Mutations in a minibinder against D-ribose pyranase

The target was D-ribose pyranase from Thermotogae.

Target sequence: MKKVGILNSEISKIVADMGHMDTLAVVDLGFPIPQGVKKVDLVVDRGKPGLMEVIEILLRELKVERIILAKEMDEKSIQTKQELLKLIEKMNGPVEVVTVPHKEFKEMSKNVKGIIRTGADIPYSNVILVGGVIF

Starting binder: SLANVIRVQGQINIEQILVKVPKMDIPENKVELVRKKRDGASKGSIQKTADMIPANIAALARTKATIKALKKELVRAKAEYALDVATGHHHN

Structure prediction before any mutation:
Amino acid sequence: MKKVGILNSEISKIVADMGHMDTLAVVDLGFPIPQGVKKVDLVVDRGKPGLMEVIEILLRELKVERIILAKEMDEKSIQTKQELLKLIEKMNGPVEVVTVPHKEFKEMSKNVKGIIRTGADIPYSNVILVGGVIF
Amino acid sequence: SLANVIRVQGQINIEQILVKVPKMDIPENKVELVRKKRDGASKGSIQKTADMIPANIAALARTKATIKALKKELVRAKAEYALDVATGHHHN
């Protein structure tokens, strides 16, 4: 069996296939997932798994150069945004943070390599991770 | 391959959405800066808004350059796929 790294086989494949500028969305429980995009549904129950624990696992193996968040987080879920940025800085180092209206975030999600659904139940607990390089 | 054409097109579509953000933010930053100076906001608050302007100008230029580079990559990817189809070496 695998002893270390990302143990989920679908997520491991997505991360292994991600090149520079490829995108991966990690979304909350209520996010409308578009047709025709690869979906990985991790939800067991409300809040399970949480956003931060899924992001932490991804950042063990994924280099990120940019993240995209909804502007609405600043008013509706600022604490979640701050926790997310702190986690990413700790595990990945500096990233470019781009905020867009949630409407535009949903439109972008139609073009991502995959979407991971979490049990997160705090409004706008969604992020698009943009793949960087290690060289 | 056709998969590579679709991937590059998806990246272009995302960047074309992203380019709208600094285009909208730059004029808003300039208006806000004028208002903060007029209203006697703190020096730190004024400087934070002032710093957003060159940051957004740089982001706009970088995003436009990225779109330009991706469009060149798309042309090459389409040409490679067309050649693969013509020679029977294509994949989905």
């Amino acid at each position: 069996m695998k002893k270390v790294g990302i143990l989920n086989s679908e997520i491991s494949k997505i991360v292994a296939d991600m090149g520079h500028m490829d995108t991966l969305a990690v979304v909350d429980l209520g996010f409308p997932i578009p047709q025709g995009v690869k979906k990985v549904d991790l939800v067991v129950d409300r809040g399970k798994p949480g956003l931060m624990e899924v992001i932490e696992i991804l950042l063990r193996e994924l280099k990120v150069e940019r993240i995209i968040l909804a502007k609405e987080m600043d008013e509706k879920s600022i604490q979640t945004k701050q926790e997310l940025l702190k986690l990413i800085e700790k595990m990945n180092g500096p990233v470019e943070v781009v905020t867009v209206p949630h409407k535009e975030f949903k439109e972008m999600s139609k073009n991502v390599k995959g979407i991971i659904r979490t049990g997160a139940d705090i409004p706008y607990s969604n992020v698009i991770l943009v793949g960087g390089v290690i060289f | 391959s056709l998969a590579n054409v679709i991937r590059v097109q998806g990246q272009i579509n995302i960047e074309q959405i992203l380019v709208k953000v600094p285009k909208m933010d730059i004029p808003e930053n300039k208006v806000e800066l004028v208002r903060k100076k007029r209203d006697g906001a703190s020096k730190g608050s004024i400087q934070k808004t002032a710093d957003m302007i060159p940051a957004n100008i740089a982001a706009l230029a970088r995003t436009k350059a990225t779109i330009k580079a991706l469009k060149k990559e798309l042309v090459r990817a389409k040409a490679e796929y067309a050649l693969d189809v013509a020679t029977g070496h294509h994949h989905n």

All structures and changes in binding described here were predicted by computer, not measured in the lab.

The Q11H/A59R mutant was predicted to grip the target far less tightly than the starting design. Binder Gln11, in the first helix, had lain against target Met21 and hydrogen-bonded to target Asp22, while Ala59, in the second, had no stable contact. The mutant could not be placed reliably, so neither mutation could be singled out.

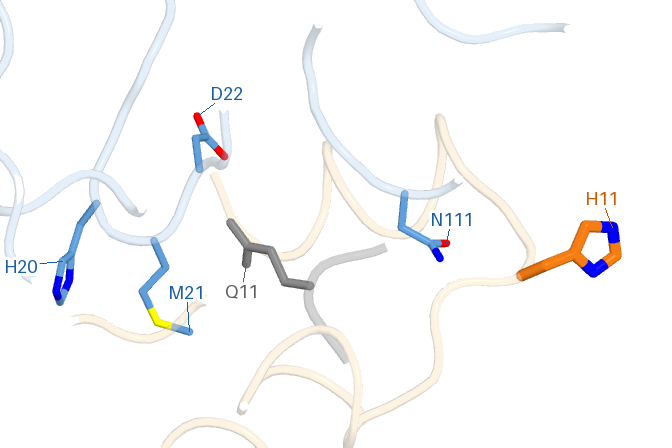
Q11H overlaid on the earlier pose near target His20, Met21, Asp22 and Asn111, with the old side chain gray, the new one orange and target residues blue. The close-ups each come from a single predicted structure, whose polar contacts are dashed; the text follows the consensus of the predictions, so the two can differ.

The E15R mutant was expected to bind worse. Binder Glu15 had formed a salt bridge with target Arg66. The arginine reached target Met21 but put a positive charge beside Arg66, apparently trading attraction for repulsion.

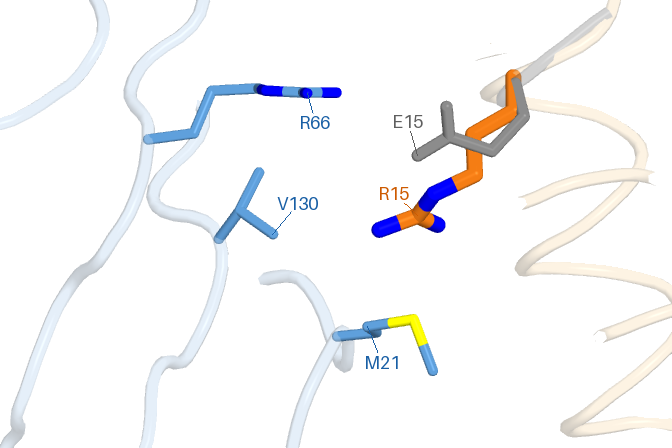
E15R with target Met21, Arg66 and Val130.

N13L had an unfavorable predicted effect on binding. Binder Asn13 had rested against target Asn111 and hydrogen-bonded to it. A leucine side chain cannot make that bond, which may explain why no dependable pose emerged.

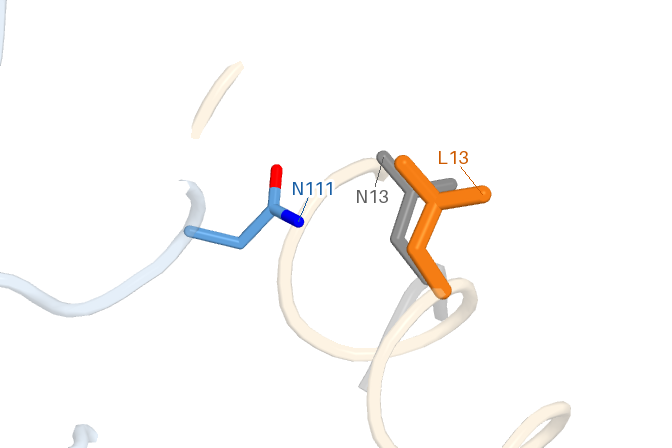
N13L with target Asn111.

Q11L came out as affinity-enhancing in the prediction and became the working design. Leucine gave up the hydrogen bond to target Asp22 but stayed against target Met21. A nonpolar partner for the methionine seemed to be worth more than the polar bond.

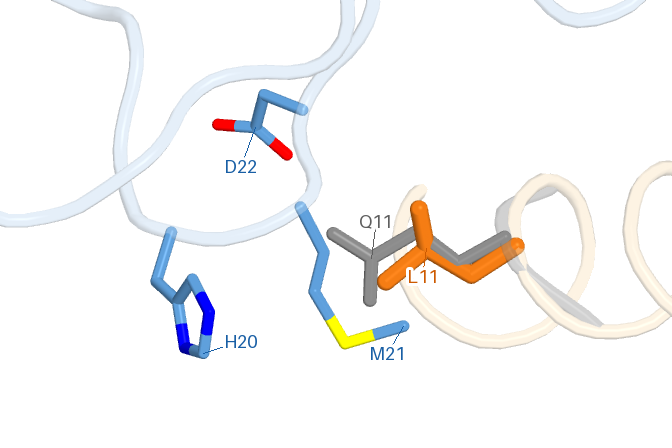
Q11L with target His20, Met21 and Asp22.

I14M/R62V was modelled as a worse binder than the working design. Methionine kept the isoleucine's contacts with target Thr23, Met108 and Asn111, but valine lost the second helix's salt bridge from Arg62 to target Glu96. Binder Asn13 also packed less against Asn111. The missing bridge was a plausible cause, though it was not tested alone.

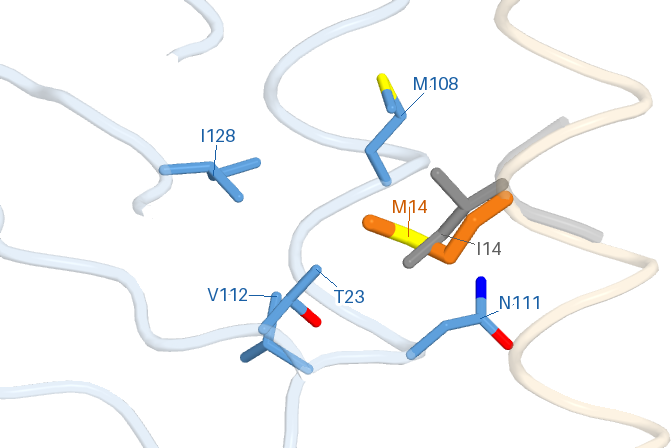
I14M with target Thr23, Met108, Asn111, Val112 and Ile128.

D25Y left predicted affinity about level with the working design and was not kept. Binder Asp25 had formed a salt bridge with target Lys71, and tyrosine leaned against that lysine instead. Packing a ring on its long side chain apparently made up for the lost charge pair.

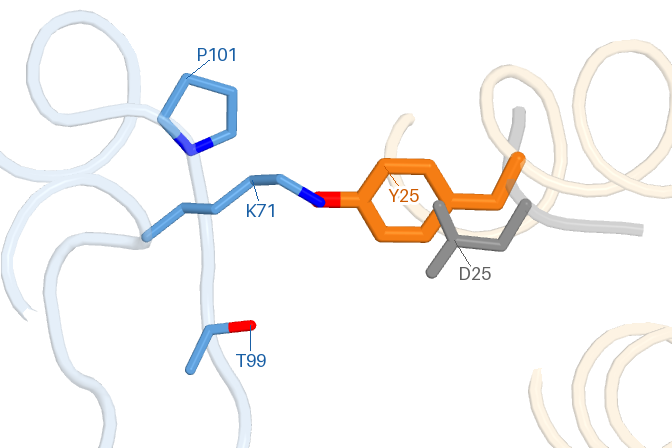
D25Y with target Lys71, Thr99 and Pro101.

The E15D/D25W mutant was expected to hold the target much more weakly. It shortened the acid paired with target Arg66 and replaced the acid paired with target Lys71, and no trustworthy pose was found. Since tyrosine had been tolerated at binder position 25, aspartate's shorter reach at 15 was a suspect, but so was tryptophan's bulk.

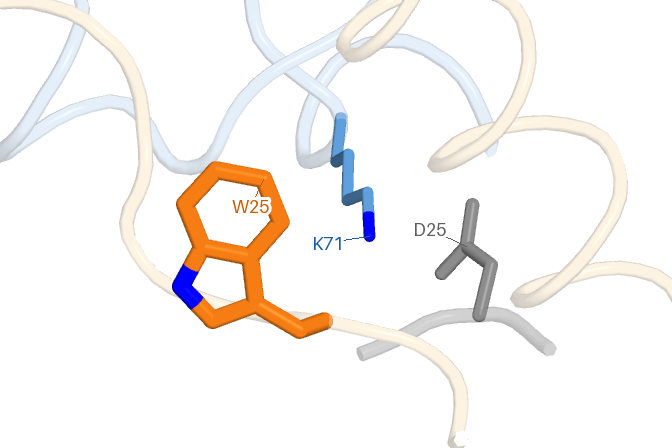
D25W overlaid on the earlier pose beside target Lys71.

G10N/A69D was predicted to bind better, and both mutations joined Q11L in the working design. Binder Gly10 had only grazed target Asn111, whereas asparagine settled against it. Binder position 69 made no lasting contact as either residue. The added packing offered an explanation, as did removing a flexible glycine from a helix, but an indirect effect of Asp69 could not be excluded.

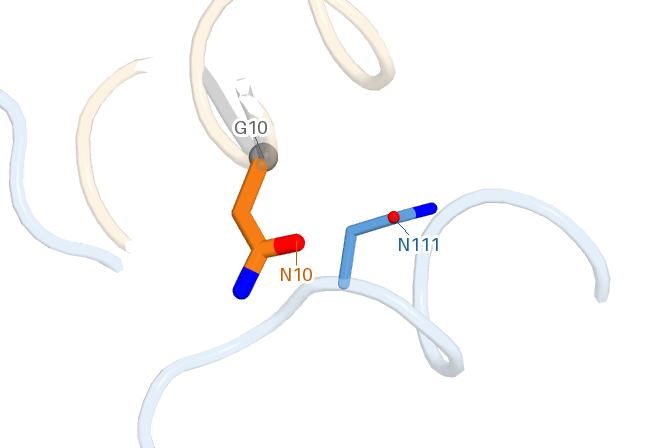
G10N with target Asn111.

The computed effect of L18E on binding was strongly unfavorable. Binder Leu18 had sat against target Ile68 and Met108, and with glutamate the complex could not be modelled with confidence. Burying a charge against those hydrophobic side chains was presumably too costly.

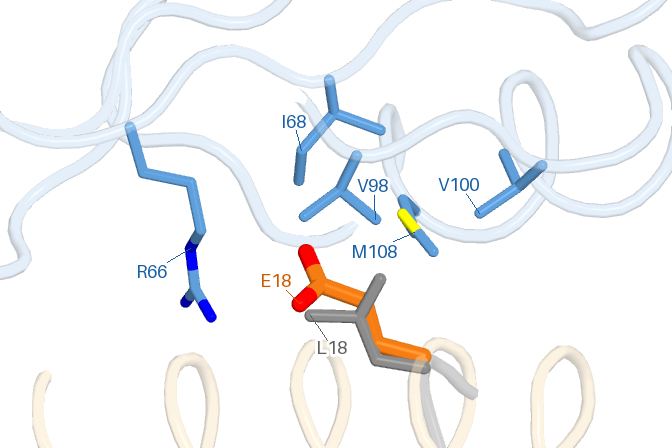
L18E overlaid on the earlier pose among target Arg66, Ile68, Val98, Val100 and Met108.

I14S/I17A was predicted to be sharply affinity-reducing. Binder Ile14 had covered target Thr23, Met108 and Asn111, and Ile17 had covered target Glu104, Glu107 and Met108. No reliable pose remained, likely because shrinking both removed much of the nonpolar surface around Met108.

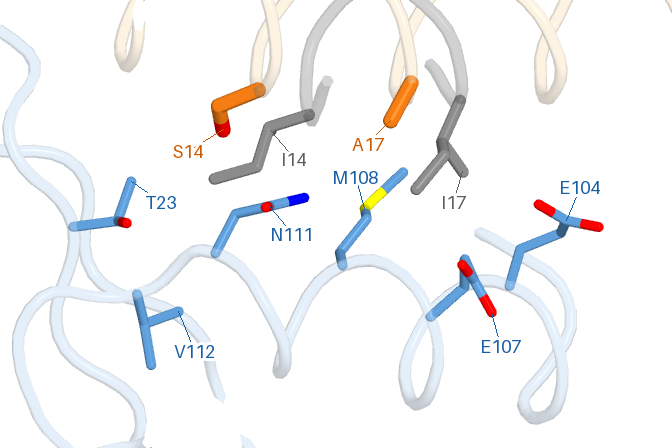
I14S/I17A with target Thr23, Glu104, Glu107, Met108, Asn111 and Val112.

I14F/P22Y was computed to be a far better binder, and both mutations entered the working design. Phenylalanine kept target Thr23 and Met108, left Asn111, and reached Ile68, Ile128 and Val130, apparently filling a hydrophobic pocket more completely. Tyrosine lay on target Val98, where proline had made no stable contact, and losing the proline may also have steadied the helix.

Nearby, binder Lys20 gained a salt bridge to target Glu104, and binder Val21 met target Pro101 and Glu104. Binder Arg7 lost its hydrogen bond to the target His20 backbone and its packing on Asp22, while binder Asn13 packed less on Asn111. The gain could not be divided between the two mutations.

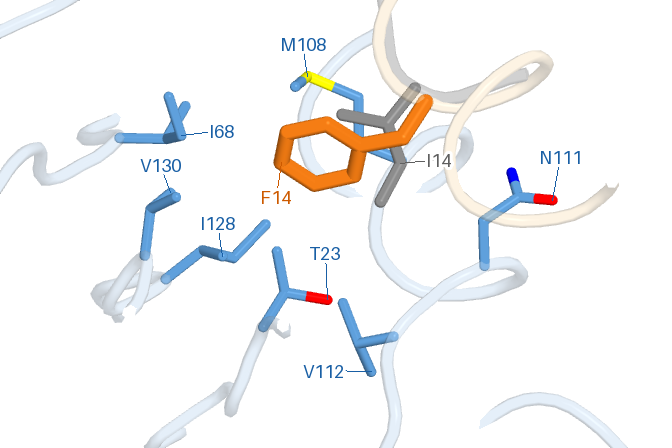
I14F with target Thr23, Ile68, Met108, Asn111, Val112, Ile128 and Val130.

Against this new baseline, N10Q/L11D greatly lowered predicted affinity. Glutamine still touched target Asn111, but aspartate let go of target Met21. Binder Thr66 also lost Met21, Arg7 lost its salt bridge to target Asp22, and Phe14 lost target Val130. An acid beside both Met21 and the negative Asp22 seemed the likelier cause, although it was not isolated.

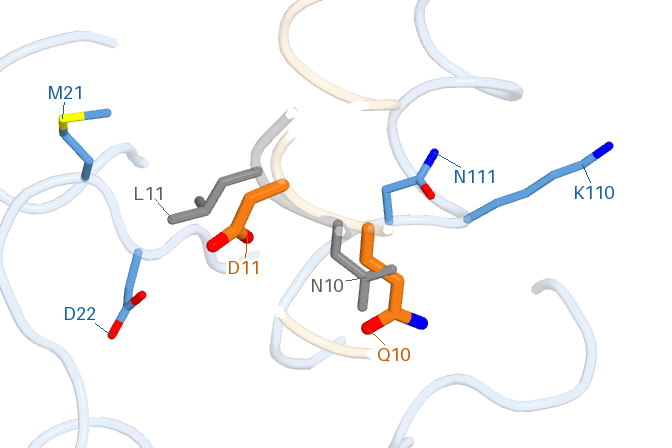
N10Q/L11D with target Met21, Asp22, Lys110 and Asn111.

The F14R mutant gripped far less tightly in the model. Arginine kept target Thr23 and Met108 and hydrogen-bonded to the Met21 backbone, but abandoned Ile68, Ile128 and Val130. Binder Arg7 regained its bond to the target His20 backbone, while Asn13 lost its bond to target Asn111. The new polar contacts seemed a poor exchange for a filled hydrophobic pocket.

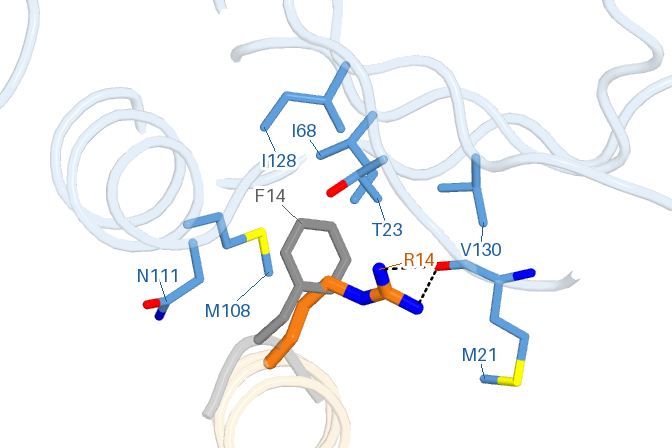
F14R with target Met21, Thr23, Ile68, Met108, Asn111, Ile128 and Val130.

L11F/D25L was predicted to bind worse. Phenylalanine touched target Asp22 as well as Met21, but binder Thr66 lost Met21, perhaps crowded out by the ring. Leucine at 25 only brushed target Lys71, offering neither aspartate's salt bridge nor tyrosine's packing. Either mutation could have been responsible.

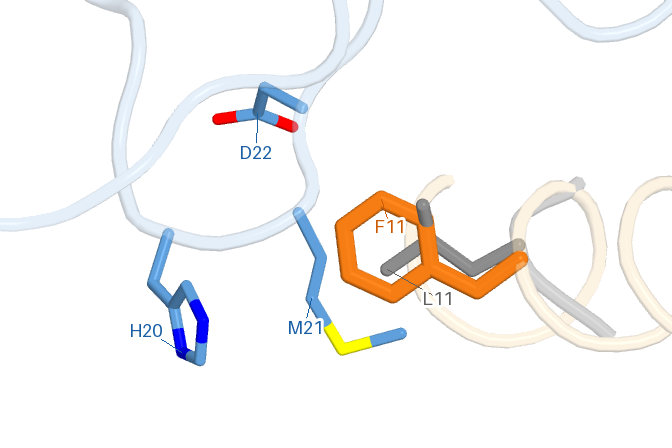
L11F with target His20, Met21 and Asp22.

I17Q/D25L had a strongly unfavorable effect on modelled binding. Glutamine kept target Met108 but lost Glu104 and Glu107, while leucine left target Lys71 and skimmed Thr99. Other contacts shifted: binder Glu28 paired with Lys71, Met24 replaced Val21 on target Pro101, and Asn13 packed on target Asn111 again. The drop exceeded that of the previous D25L mutant, suggesting that Ile17 mattered, though the two mutants also differed at position 11.

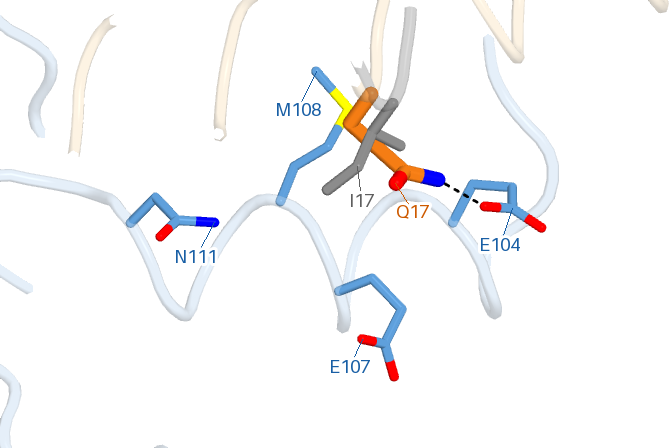
I17Q with target Glu104, Glu107, Met108 and Asn111.

K30Q/V34I was roughly affinity-neutral in the prediction and was not kept. Both positions lay further along the binder's first helix, and neither engaged the target before or after mutation.

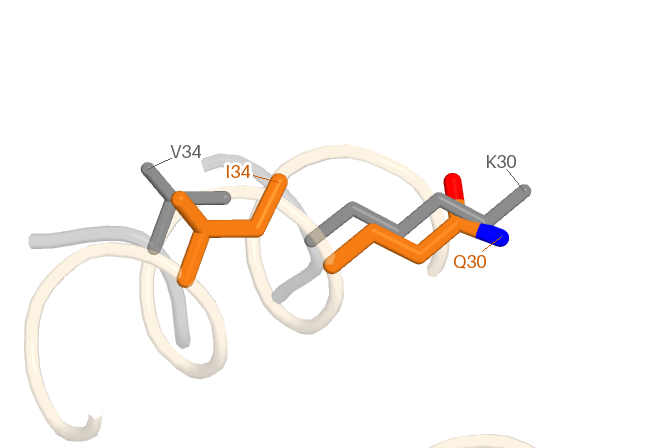
K30Q/V34I, with no target residue close enough to be drawn.

N10A was predicted to be a roughly neutral change, so the working design kept Asn10. Alanine still rested on target Asn111, and binder Arg7 recovered its hydrogen bond to the target His20 backbone. The asparagine's amide thus appeared dispensable.

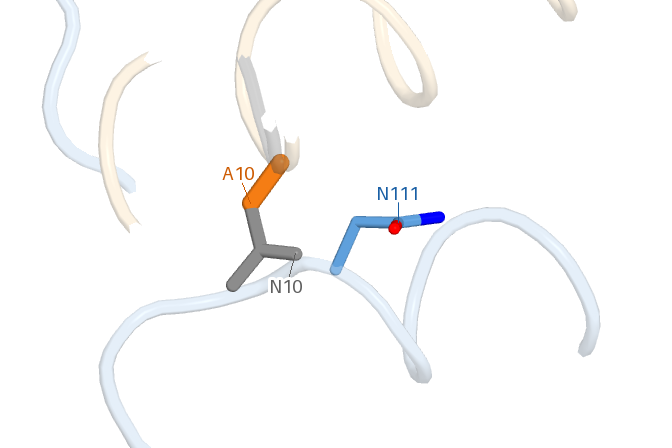
N10A with target Asn111.

The best design overall carried G10N/Q11L/I14F/P22Y/A69D. It had a confidently modelled interface and was predicted to bind far better than the starting design.

Final binder: SLANVIRVQNLINFEQILVKVYKMDIPENKVELVRKKRDGASKGSIQKTADMIPANIAALARTKATIKDLKKELVRAKAEYALDVATGHHHN

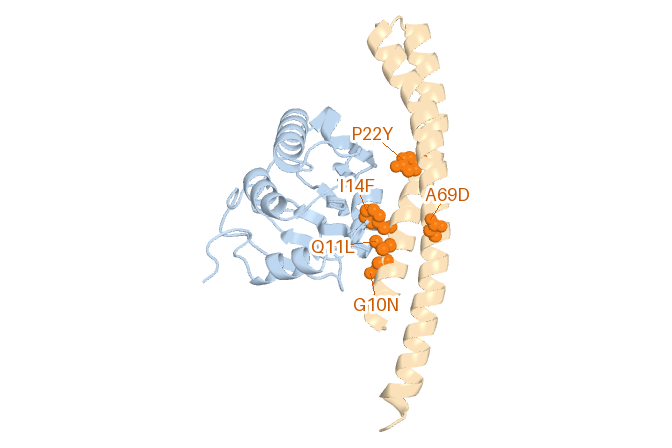
The final complex, with the target pale blue, the binder pale orange and side chains that differ from the start as orange spheres.

Overall, the predictions favored a hydrophobic stripe along the binder's first helix. At its center were Phe14, in the pocket lined by target Thr23, Ile68, Met108, Ile128 and Val130, and Ile17 and Leu18, against target Met108. Leucine at 11 suited target Met21, which binder Thr66 also covered. Binder Val21 and Tyr22 extended the stripe over target Val100, Pro101 and Val98, although the tyrosine's own contribution was never isolated.

Around that stripe, the predictions favored matched polar partners, most clearly binder Glu15 for target Arg66 and Asn13 for target Asn111. Binder Arg7, Lys20 and Arg62 paired with target Asp22, Glu104/Glu107 and Glu96, respectively, but were not mutated singly. Position 10 accepted asparagine or alanine, and position 25 aspartate or tyrosine. The changes to avoid were charge at 14 or 18, a positive residue at 15 and loss of the hydrogen bond at 13. On the less certain evidence of double mutants, so were an acid or a ring at 11, small or polar residues at 14 and 17, leucine at 25 and removal of Arg62.